# Designing a nanobody against a Nitrospiraceae ATPase

The target is an ATPase from Nitrospiraceae; the sequence here may be a single domain of it.

Target sequence: MTIVVIGPETLRLGFESGGAEFVSTDTPQEALQRVLESSSKEGVGILLVASMFAQPIQTELDLIRATRPLPLILEIPDFEVKPREQSEWLSSITAIFGIKVS

The binder is a nanobody (VHH), numbered sequentially along the chain as shown.

Starting binder sequence: QVQLQESGGGLVQAGGSLRLSCAASGNTSGIILTGWYRQAPGKEREFVASIFITGFTLYADSVKGRFTISRDNAKNTVYLQMNSLKPEDTAVYYCAVLDAASRNRDDFYDYWGQGTQVTVSS

This is the structural model for those sequences.
């Protein structure tokens, strides 16, 4: 099972350091496209979507959630903080959901 | 159950246009997402475009500005208008649906069509 993070390039270092795969996006529309692409791949357990991109597409995300138990589609908070804090947040999420990264 | 039938493929010269159709039949009331994918020989299947029941549309970068996806609710048909076609668009085009009534699938999409060939010549 893998964790895929979908968000702006600024999140890459923190989340990759924590063991997630990272996919850069610049718009909510692009983020939804990446959700569909990642959801079609085997082994993806969690998709983490940056809140700034998830908010405009919540209805579409909810439709996907209603039809598939996996991957879990979660929002990550908008960070203005260092990559270490992002990596620590990821560790908390994996502990809460009982999912091992990589 | 849902059955999907693609049509509208064919041979066209570069710069030309085609309109593909994905006609859905059976119990279609649960369809929330229809997508178009394509696969060229020796390549992996790739995303082309999709439309949600909400009307939200998505396009792959390689087709933005050239392809348009739309839906006719009265006919249970999704269209892909393909303009300014290039030889690199040559592929078998498949439609697929995500159905809210479906349970426990290995694939993200619940139903796939048989495919329609698009060939773009120089």
């Amino acid at each position: 099972m893998t964790i895929v993070v979908i968000g702006p390039e600024t999140l890459r270092l923190g989340f990759e350091s924590g063991g997630a795969e990272f996919v850069s996006t610049d718009t909510p529309q692009e983020a939804l496209q990446r959700v569909l692409e990642s959801s079609s791949k085997e082994g993806v357990g969690i998709l983490l979507v940056a809140s700034m991109f998830a908010q405009p597409i919540q209805t579409e995300l909810d439709l996907i959630r209603a039809t598939r138990p996996l991957p879990l589609i979660l929002e990550i908070p908008d960070f203005e903080v260092k990559p270490r804090e992002q990596s620590e947040w990821l560790s908390s999420i994996t502990a809460i959901f009982g999912i091992k990264v990589s | 159950q849902v059955q999907l039938q693609e049509s509208g493929g064919g041979l066209v010269q570069a710069g030309g246009s085609l309109r593909l159709s994905c006609a859905a039949s059976g119990n279609t009331s649960g369809i929330i997402l229809t997508g178009w994918y394509r696969q060229a020989p020796g390549k992996e299947r790739e995303f082309v475009a999709s439309i949600f029941i909400t009307g939200f549309t998505l396009y792959a970068d390689s087709v933005k500005g050239r392809f348009t996806i739309s839906r006719d609710n009265a006919k249970n048909t999704v269209y892909l208008q393909m303009n300014s076609l290039k030889p690199e668009d040559t592929a078998v085009y498949y439609c697929a649906v995500l159905d809210a009534a479906s349970r426990n699938r290995d694939d993200f999409y619940d139903y796939w069509g048989q495919g329609t060939q698009v060939t773009v010549s120089s």

Nothing here was measured in a lab: the structures are computed models, and each effect is called from how a structure prediction model scores the interface.

## 1. Arg103 to Leu, Arg105 to Ser

Carrying Arg103 to Leu and Arg105 to Ser, the complex with the target is predicted to be about as stable as with the parent sequence, here the starting design. The parent sequence stays as it is. Both residues sit in CDR3. Arg103 has no lasting contact with the target, and neither does Leu103. Arg105 only grazes the target's Arg68, and Ser105 loses even that. Two positive charges have little to offer each other, which may be why the loss costs nothing noticeable.

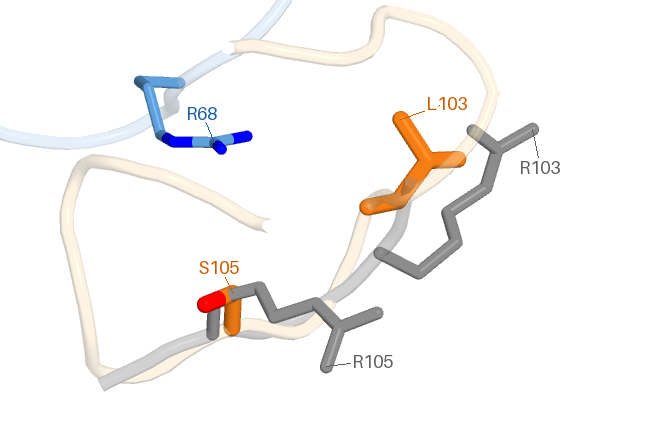
Arg103 to Leu and Arg105 to Ser on the binder, near the target's Arg68, with the old side chains in gray, the new ones in orange and the target's residues in blue. Only one of the repeated predictions is pictured each time, with dashes for its possible hydrogen bonds; the description keeps to bonds found in a majority of the models.

## 2. Ile32 to Thr, Phe52 to Gly

Ile32 to Thr with Phe52 to Gly: a worse binder, by prediction, and the parent sequence is kept. In the parent, Ile32 in CDR1 lies against the target's Leu63 and Thr67, while Phe52 in CDR2 reaches Leu32, Leu36, Glu60 and Ile64. With both mutations, the model cannot place either new residue reliably, so there are no new contacts to read. Glycine has no side chain with which to fill the space of a phenylalanine ring, and threonine is more polar than isoleucine, so a loss of nonpolar contact is the likely reason. The trial does not show which mutation matters more.

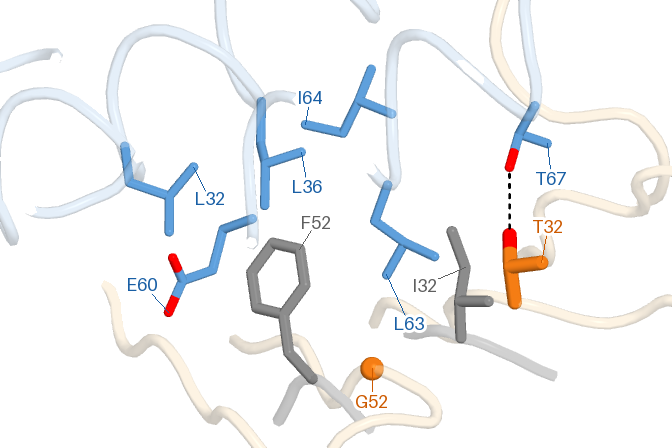
Ile32 to Thr and Phe52 to Gly on the binder, with the target's Leu32, Leu36, Glu60, Leu63, Ile64 and Thr67.

## 3. Thr54 to Asn, Phe108 to Val

As long as Thr54 to Asn and Phe108 to Val are included together, the binder is predicted to underperform the parent sequence by a wide margin. Neither is carried forward. Thr54, in CDR2, hydrogen-bonds to the target's Glu60. Phe108, in CDR3, covers Leu36, Ser39, Ser40, Ile64 and Arg68, and its backbone also hydrogen-bonds to Arg68. Neither replacement gets a dependable position in the model. Valine is much smaller than phenylalanine and may leave part of that surface uncovered, but the two mutations are not separated here.

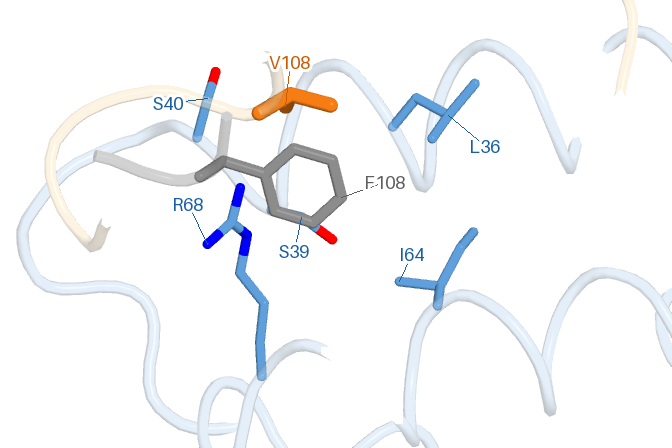
Phe108 to Val on the binder, with the target's Leu36, Ser39, Ser40, Ile64 and Arg68.

## 4. Ile32 to Tyr, Leu98 to Thr

If Ile32 to Tyr and Leu98 to Thr are made, binding to the target is likely to be comparable, according to the model, so the parent sequence does not change. Tyr32 keeps the contacts of Ile32 with the target's Leu63 and Thr67 and adds a hydrogen bond to Thr67. In CDR3, Leu98 touches Thr67 and Arg68, whereas Thr98 has no lasting contact. Elsewhere, Thr54 gains contact with Thr59 and the backbone of Asn104 bonds to Arg68, while Phe52 loses Ile64 and Leu58 loses Leu36. The gains and losses may simply offset each other.

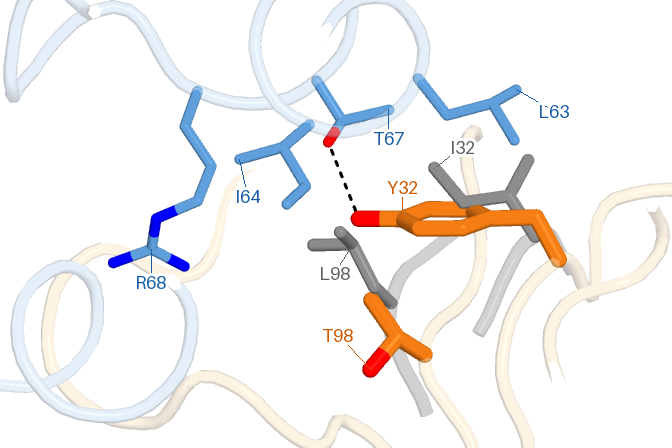
Ile32 to Tyr and Leu98 to Thr on the binder, with the target's Leu63, Ile64, Thr67 and Arg68.

## 5. Phe52 to Ala

Under Phe52 to Ala, predicted binding to the target is far worse, and the parent sequence keeps its phenylalanine. This mutation is tested alone, so the effect belongs to position 52. The CDR2 ring of Phe52 rests on the target's Leu32, Leu36, Glu60 and Ile64. The model finds no trustworthy position for Ala52. Alanine's single methyl group is probably too small to replace the nonpolar surface of the ring.

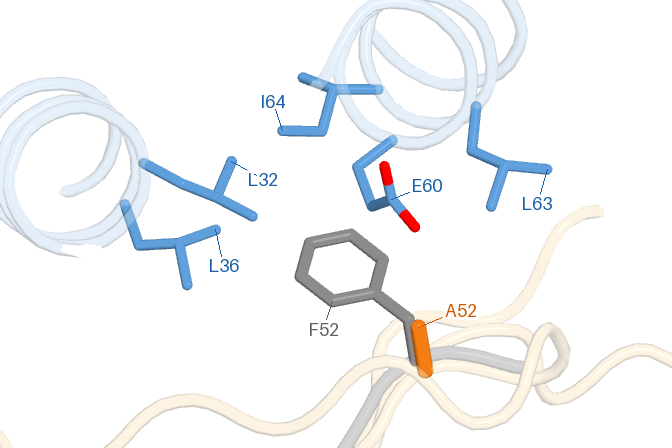
Phe52 to Ala on the binder, with the target's Leu32, Leu36, Glu60, Leu63 and Ile64.

## 6. Leu58 to Arg, Phe108 to Ser

Carrying Leu58 to Arg and Phe108 to Ser, the complex with the target is predicted to be far less stable than with the parent sequence, and both mutations are dropped. Leu58, in CDR2, lies against the target's Gln29, Leu32, Gln33 and Leu36; Phe108 is the broad CDR3 contact described in trial 3. Neither Arg58 nor Ser108 is placed with any certainty. One mutation brings a charge to a partly nonpolar patch and the other removes a large ring. Either could plausibly do harm, and the pair cannot be split.

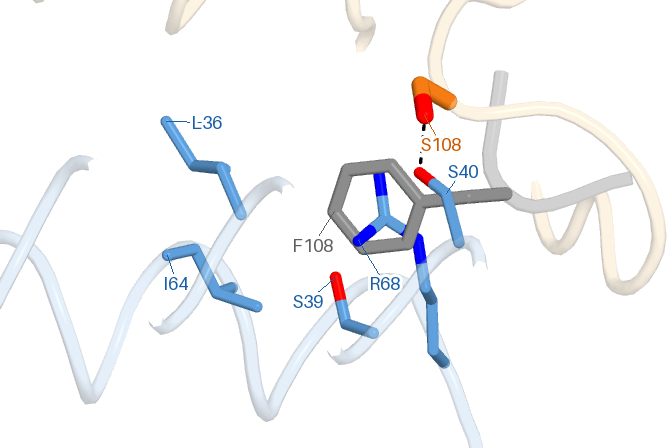
Phe108 to Ser on the binder, with the target's Leu36, Ser39, Ser40, Ile64 and Arg68.

## 7. Thr54 to Ser, Tyr109 to Phe

Thr54 to Ser with Tyr109 to Phe: no real change in predicted binding, and the parent sequence stands. Ser54 retains the hydrogen bond to the target's Glu60, as expected when one hydroxyl side chain replaces another. Tyr109, in CDR3, makes only slight contact with Ser40 and Arg68, and Phe109 does the same. Nearby, the binder's Ile53 picks up a contact with Leu63, without a visible benefit to the prediction.

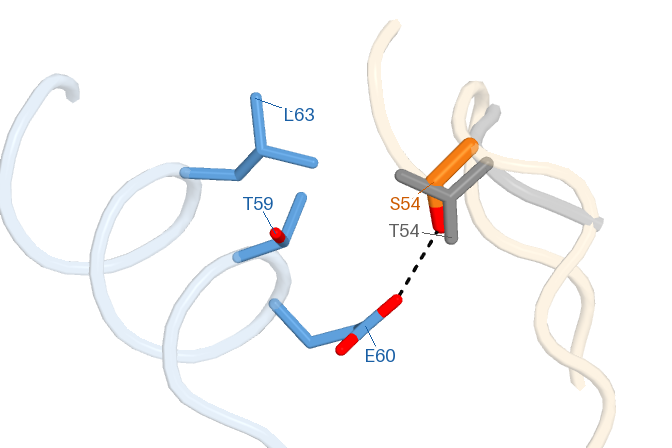
Thr54 to Ser on the binder, with the target's Thr59, Glu60 and Leu63.

## 8. Phe56 to Tyr

As long as Phe56 to Tyr is included, the binder is predicted to track the parent sequence closely, and Phe56 is retained. This CDR2 residue contacts the target's Gln29, Leu32, Ile57 and Glu60, and Tyr56 contacts the same four. The two side chains share an aromatic ring and differ by one hydroxyl, which the surroundings here seem to accept.

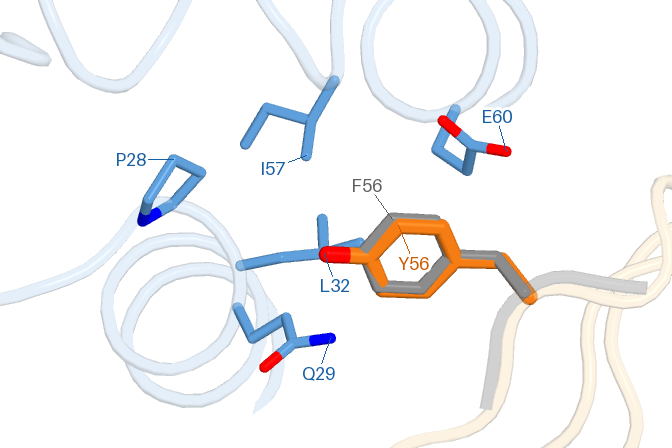
Phe56 to Tyr on the binder, with the target's Pro28, Gln29, Leu32, Ile57 and Glu60.

## 9. Phe52 to Gly, Tyr59 to Ala

If Phe52 to Gly and Tyr59 to Ala are made, binding to the target is likely to be much poorer, the model suggests, so the parent sequence remains. Phe52 again gives up its place against the target's Leu32, Leu36, Glu60 and Ile64. Tyr59, also in CDR2, has only a marginal contact with Gln33. The model commits to no position for either new residue. Losing the ring at 52 is the likelier cause, given that Phe52 to Ala alone is also far worse, but this trial does not isolate it.

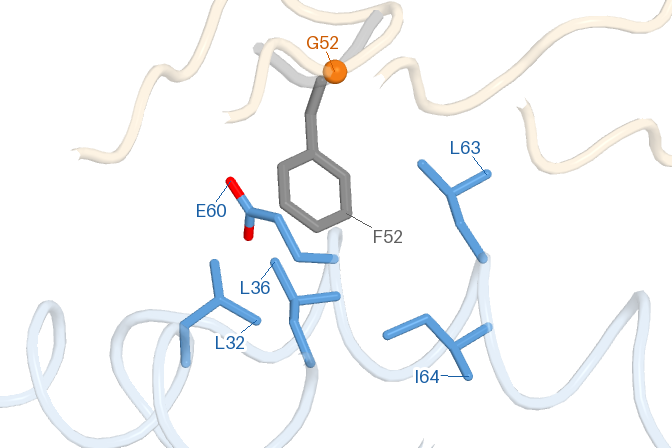
Phe52 to Gly on the binder, with the target's Leu32, Leu36, Glu60, Leu63 and Ile64.

## 10. Thr54 to Lys

Under Thr54 to Lys, predicted binding to the target is essentially unaffected, and Thr54 stays in the parent sequence. The hydrogen bond from Thr54 to the target's Glu60 disappears. Lys54 might be expected to pair with that negative charge, yet in the model it only skims Thr59. Phe56 also loses its contact with Gln29. Since the prediction holds up regardless, the bond at position 54 appears to be dispensable in this context.

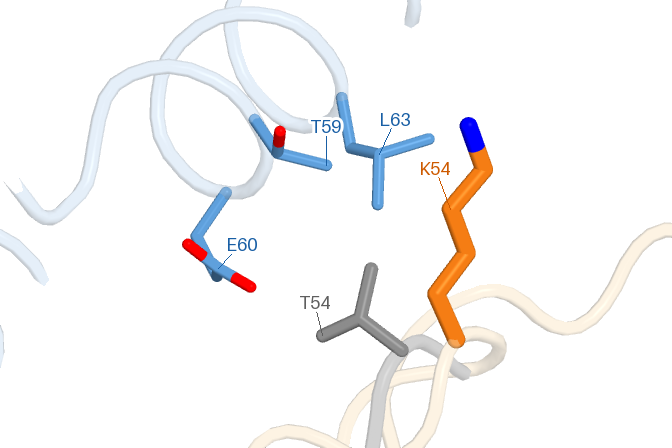
Thr54 to Lys on the binder, with the target's Thr59, Glu60 and Leu63.

## 11. Phe108 to Asn

Carrying Phe108 to Asn, the complex with the target is predicted to be about as stable as with the parent sequence, which keeps Phe108. The broad contact of the ring and its backbone hydrogen bond to the target's Arg68 are gone. In their place, Asn108 hydrogen-bonds to Ser40. Thr54 now also touches Glu60, while Ile32 loses Thr67 and Leu58 loses Leu36. A polar side chain that finds a polar partner may make up for the lost ring, so position 108 does not strictly need an aromatic residue.

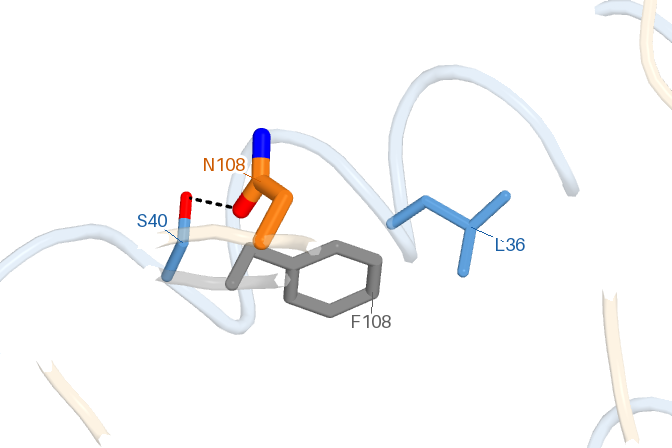
Phe108 to Asn on the binder, with the old binder laid onto the new pose and the target's Leu36 and Ser40 drawn.

## 12. Arg105 to Tyr, Phe108 to Trp

Arg105 to Tyr with Phe108 to Trp: a better binder, by prediction. Both mutations enter the parent sequence. Arg105 barely meets the target's Arg68, whereas Tyr105 lies against both Arg68 and Pro69. Trp108 keeps the contacts with Ser39, Ser40, Ile64 and Arg68, along with the backbone hydrogen bond to Arg68, but gives up Leu36. An aromatic ring can sit well against arginine and proline, so Tyr105 is a plausible contributor. The two mutations arrive together, however, and the credit cannot be divided.

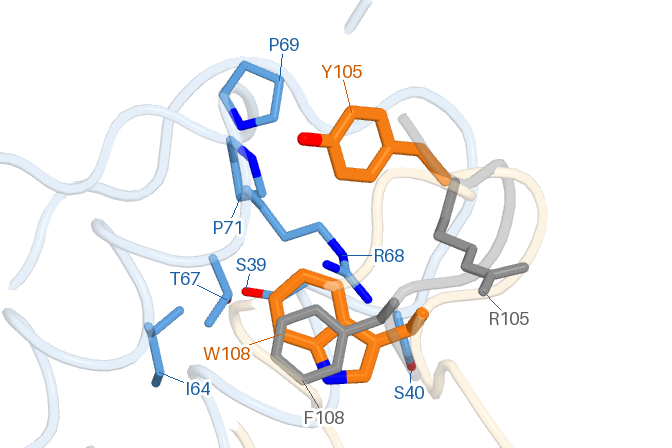
Arg105 to Tyr and Phe108 to Trp on the binder, with the target's Ser39, Ser40, Ile64, Thr67, Arg68, Pro69 and Pro71.

## 13. Leu33 to Gln, Ser50 to Leu

As long as Leu33 to Gln and Ser50 to Leu are included, the binder is predicted to underperform the parent sequence, so neither is adopted. Leu33, in CDR1, rests on the target's Leu36, and Gln33 keeps only a trace of that contact. Ser50, in CDR2, lies at the edge of the same Leu36, and Leu50 gains little there. New contacts, from Ile53 to Leu63 and from the backbone of Asp107 to Arg68, do not rescue the prediction. Polar glutamine is a poor match for a leucine, which may explain the drop, though the pair is untested separately.

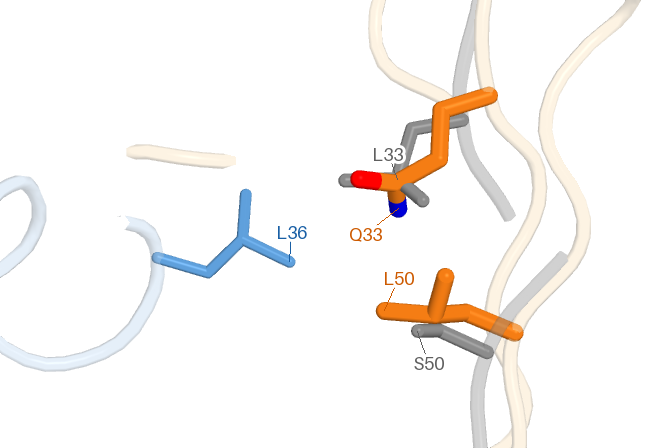
Leu33 to Gln and Ser50 to Leu on the binder, with the target's Leu36.

## 14. Phe52 to Tyr

If Phe52 to Tyr is made, binding to the target is likely to be much poorer, by the model's estimate, and the parent sequence keeps Phe52. Tyrosine preserves the aromatic ring, yet the model gives Tyr52 no reliable position against the target's Leu32, Leu36, Glu60 and Ile64. The added hydroxyl is the only difference, so this largely nonpolar site perhaps has no good place for it. The same exchange at position 56 is harmless.

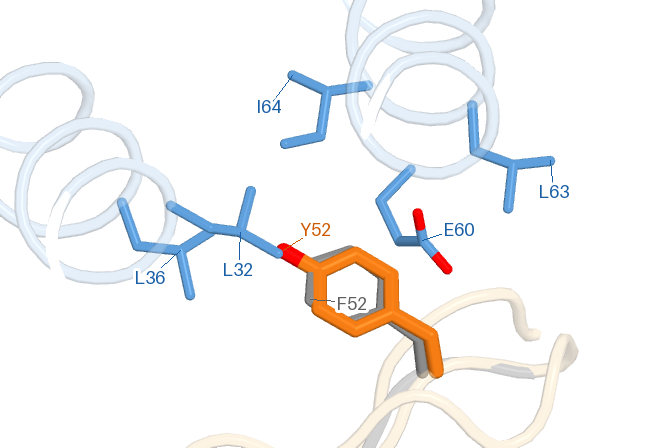
Phe52 to Tyr on the binder, with the target's Leu32, Leu36, Glu60, Leu63 and Ile64.

## 15. Ile32 to Val, Ala100 to Thr

Under Ile32 to Val and Ala100 to Thr, predicted binding to the target is better, and both mutations join the parent sequence. Val32 still touches the target's Leu63 but no longer Thr67. In CDR3, Ala100 only brushes Thr67, whereas the larger Thr100 rests on Ala66. Ile53 also gains contact with Leu63. The extra contact around Ala66 and Leu63 may outweigh the one lost at Thr67, but the contribution of each mutation is unknown.

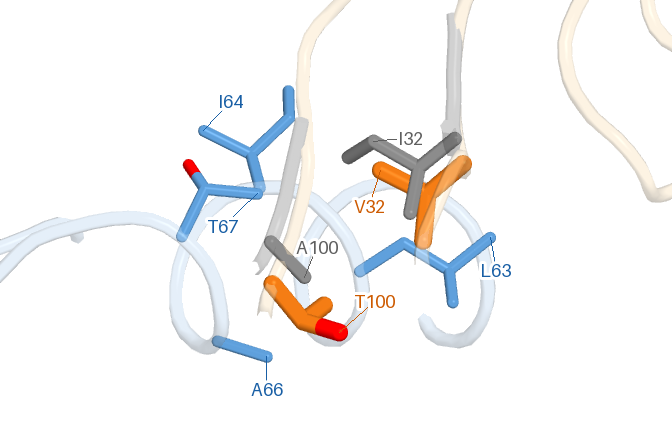
Ile32 to Val and Ala100 to Thr on the binder, with the target's Leu63, Ile64, Ala66 and Thr67.

## 16. Trp108 to Leu

Carrying Trp108 to Leu, the complex with the target is predicted to be more stable than with the parent sequence, and Leu108 is carried forward. Trp108 covers the target's Ser39, Ser40, Ile64 and Arg68. Leu108 touches only Leu36, a nonpolar match, and keeps the backbone hydrogen bond to Arg68. Leu98 gains Thr67, but Thr100 loses Ala66 and Asp110 loses its salt bridge with Arg68. On balance contacts are lost, so they do not explain the gain.

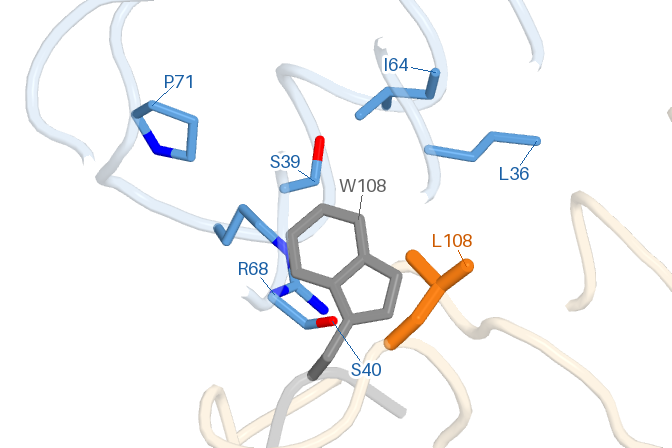
Trp108 to Leu on the binder, with the target's Leu36, Ser39, Ser40, Ile64, Arg68 and Pro71.

## The final design

The best design is the one from trial 16. It differs from the start by Ile32 to Val, Ala100 to Thr, Arg105 to Tyr and Phe108 to Leu, and is predicted to bind far better than the starting design.

Final binder sequence: QVQLQESGGGLVQAGGSLRLSCAASGNTSGIVLTGWYRQAPGKEREFVASIFITGFTLYADSVKGRFTISRDNAKNTVYLQMNSLKPEDTAVYYCAVLDTASRNYDDLYDYWGQGTQVTVSS

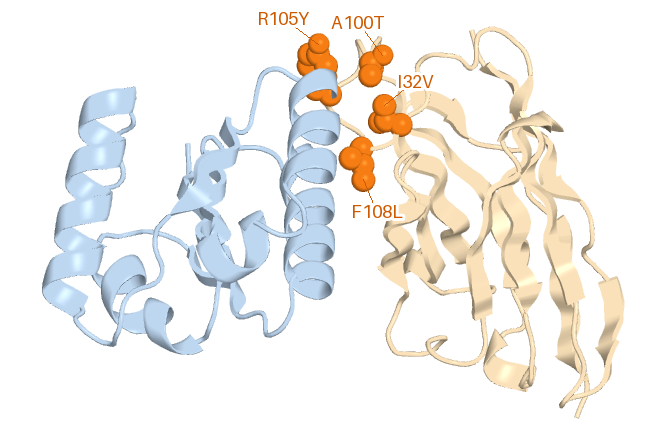
The whole final complex, with the target in pale blue, the binder in pale orange and the side chains that differ from the start as orange spheres.

## What this target wants from a binder

The predictions favor a nonpolar core built around Phe52, set against the target's Leu32, Leu36, Glu60 and Ile64. Every replacement tried there does worse, including alanine and tyrosine on their own, so position 52 is best left alone. Position 56 also suits an aromatic ring, but accepts either phenylalanine or tyrosine.

Around this core, leucines at 33 and 58 meet Leu36 and its neighbors. Polar or charged replacements there appear only in losing pairs, so avoiding them is sensible rather than proven. At position 32, valine belongs to an improving pair and tyrosine to a neutral one, while threonine appears only in a losing pair that also removes Phe52.

Near the target's Arg68, the predictions favor tyrosine at 105, which also reaches Pro69, and backbone hydrogen bonds from 107 and 108. The Asp110 salt bridge seems dispensable, since the final design lacks it. Position 108 depends on the side chain: leucine outperforms tryptophan in the later parent sequence, and asparagine matches phenylalanine in the first. Valine and serine appear only in losing pairs, so their own effects remain unclear.

Position 54 is forgiving. Serine, in a neutral pair, keeps the bond to Glu60, and lysine alone loses it at no predicted cost. Threonine at 100 arrives in an improving pair, but its contact with Ala66 is absent from the final model, so its role is uncertain.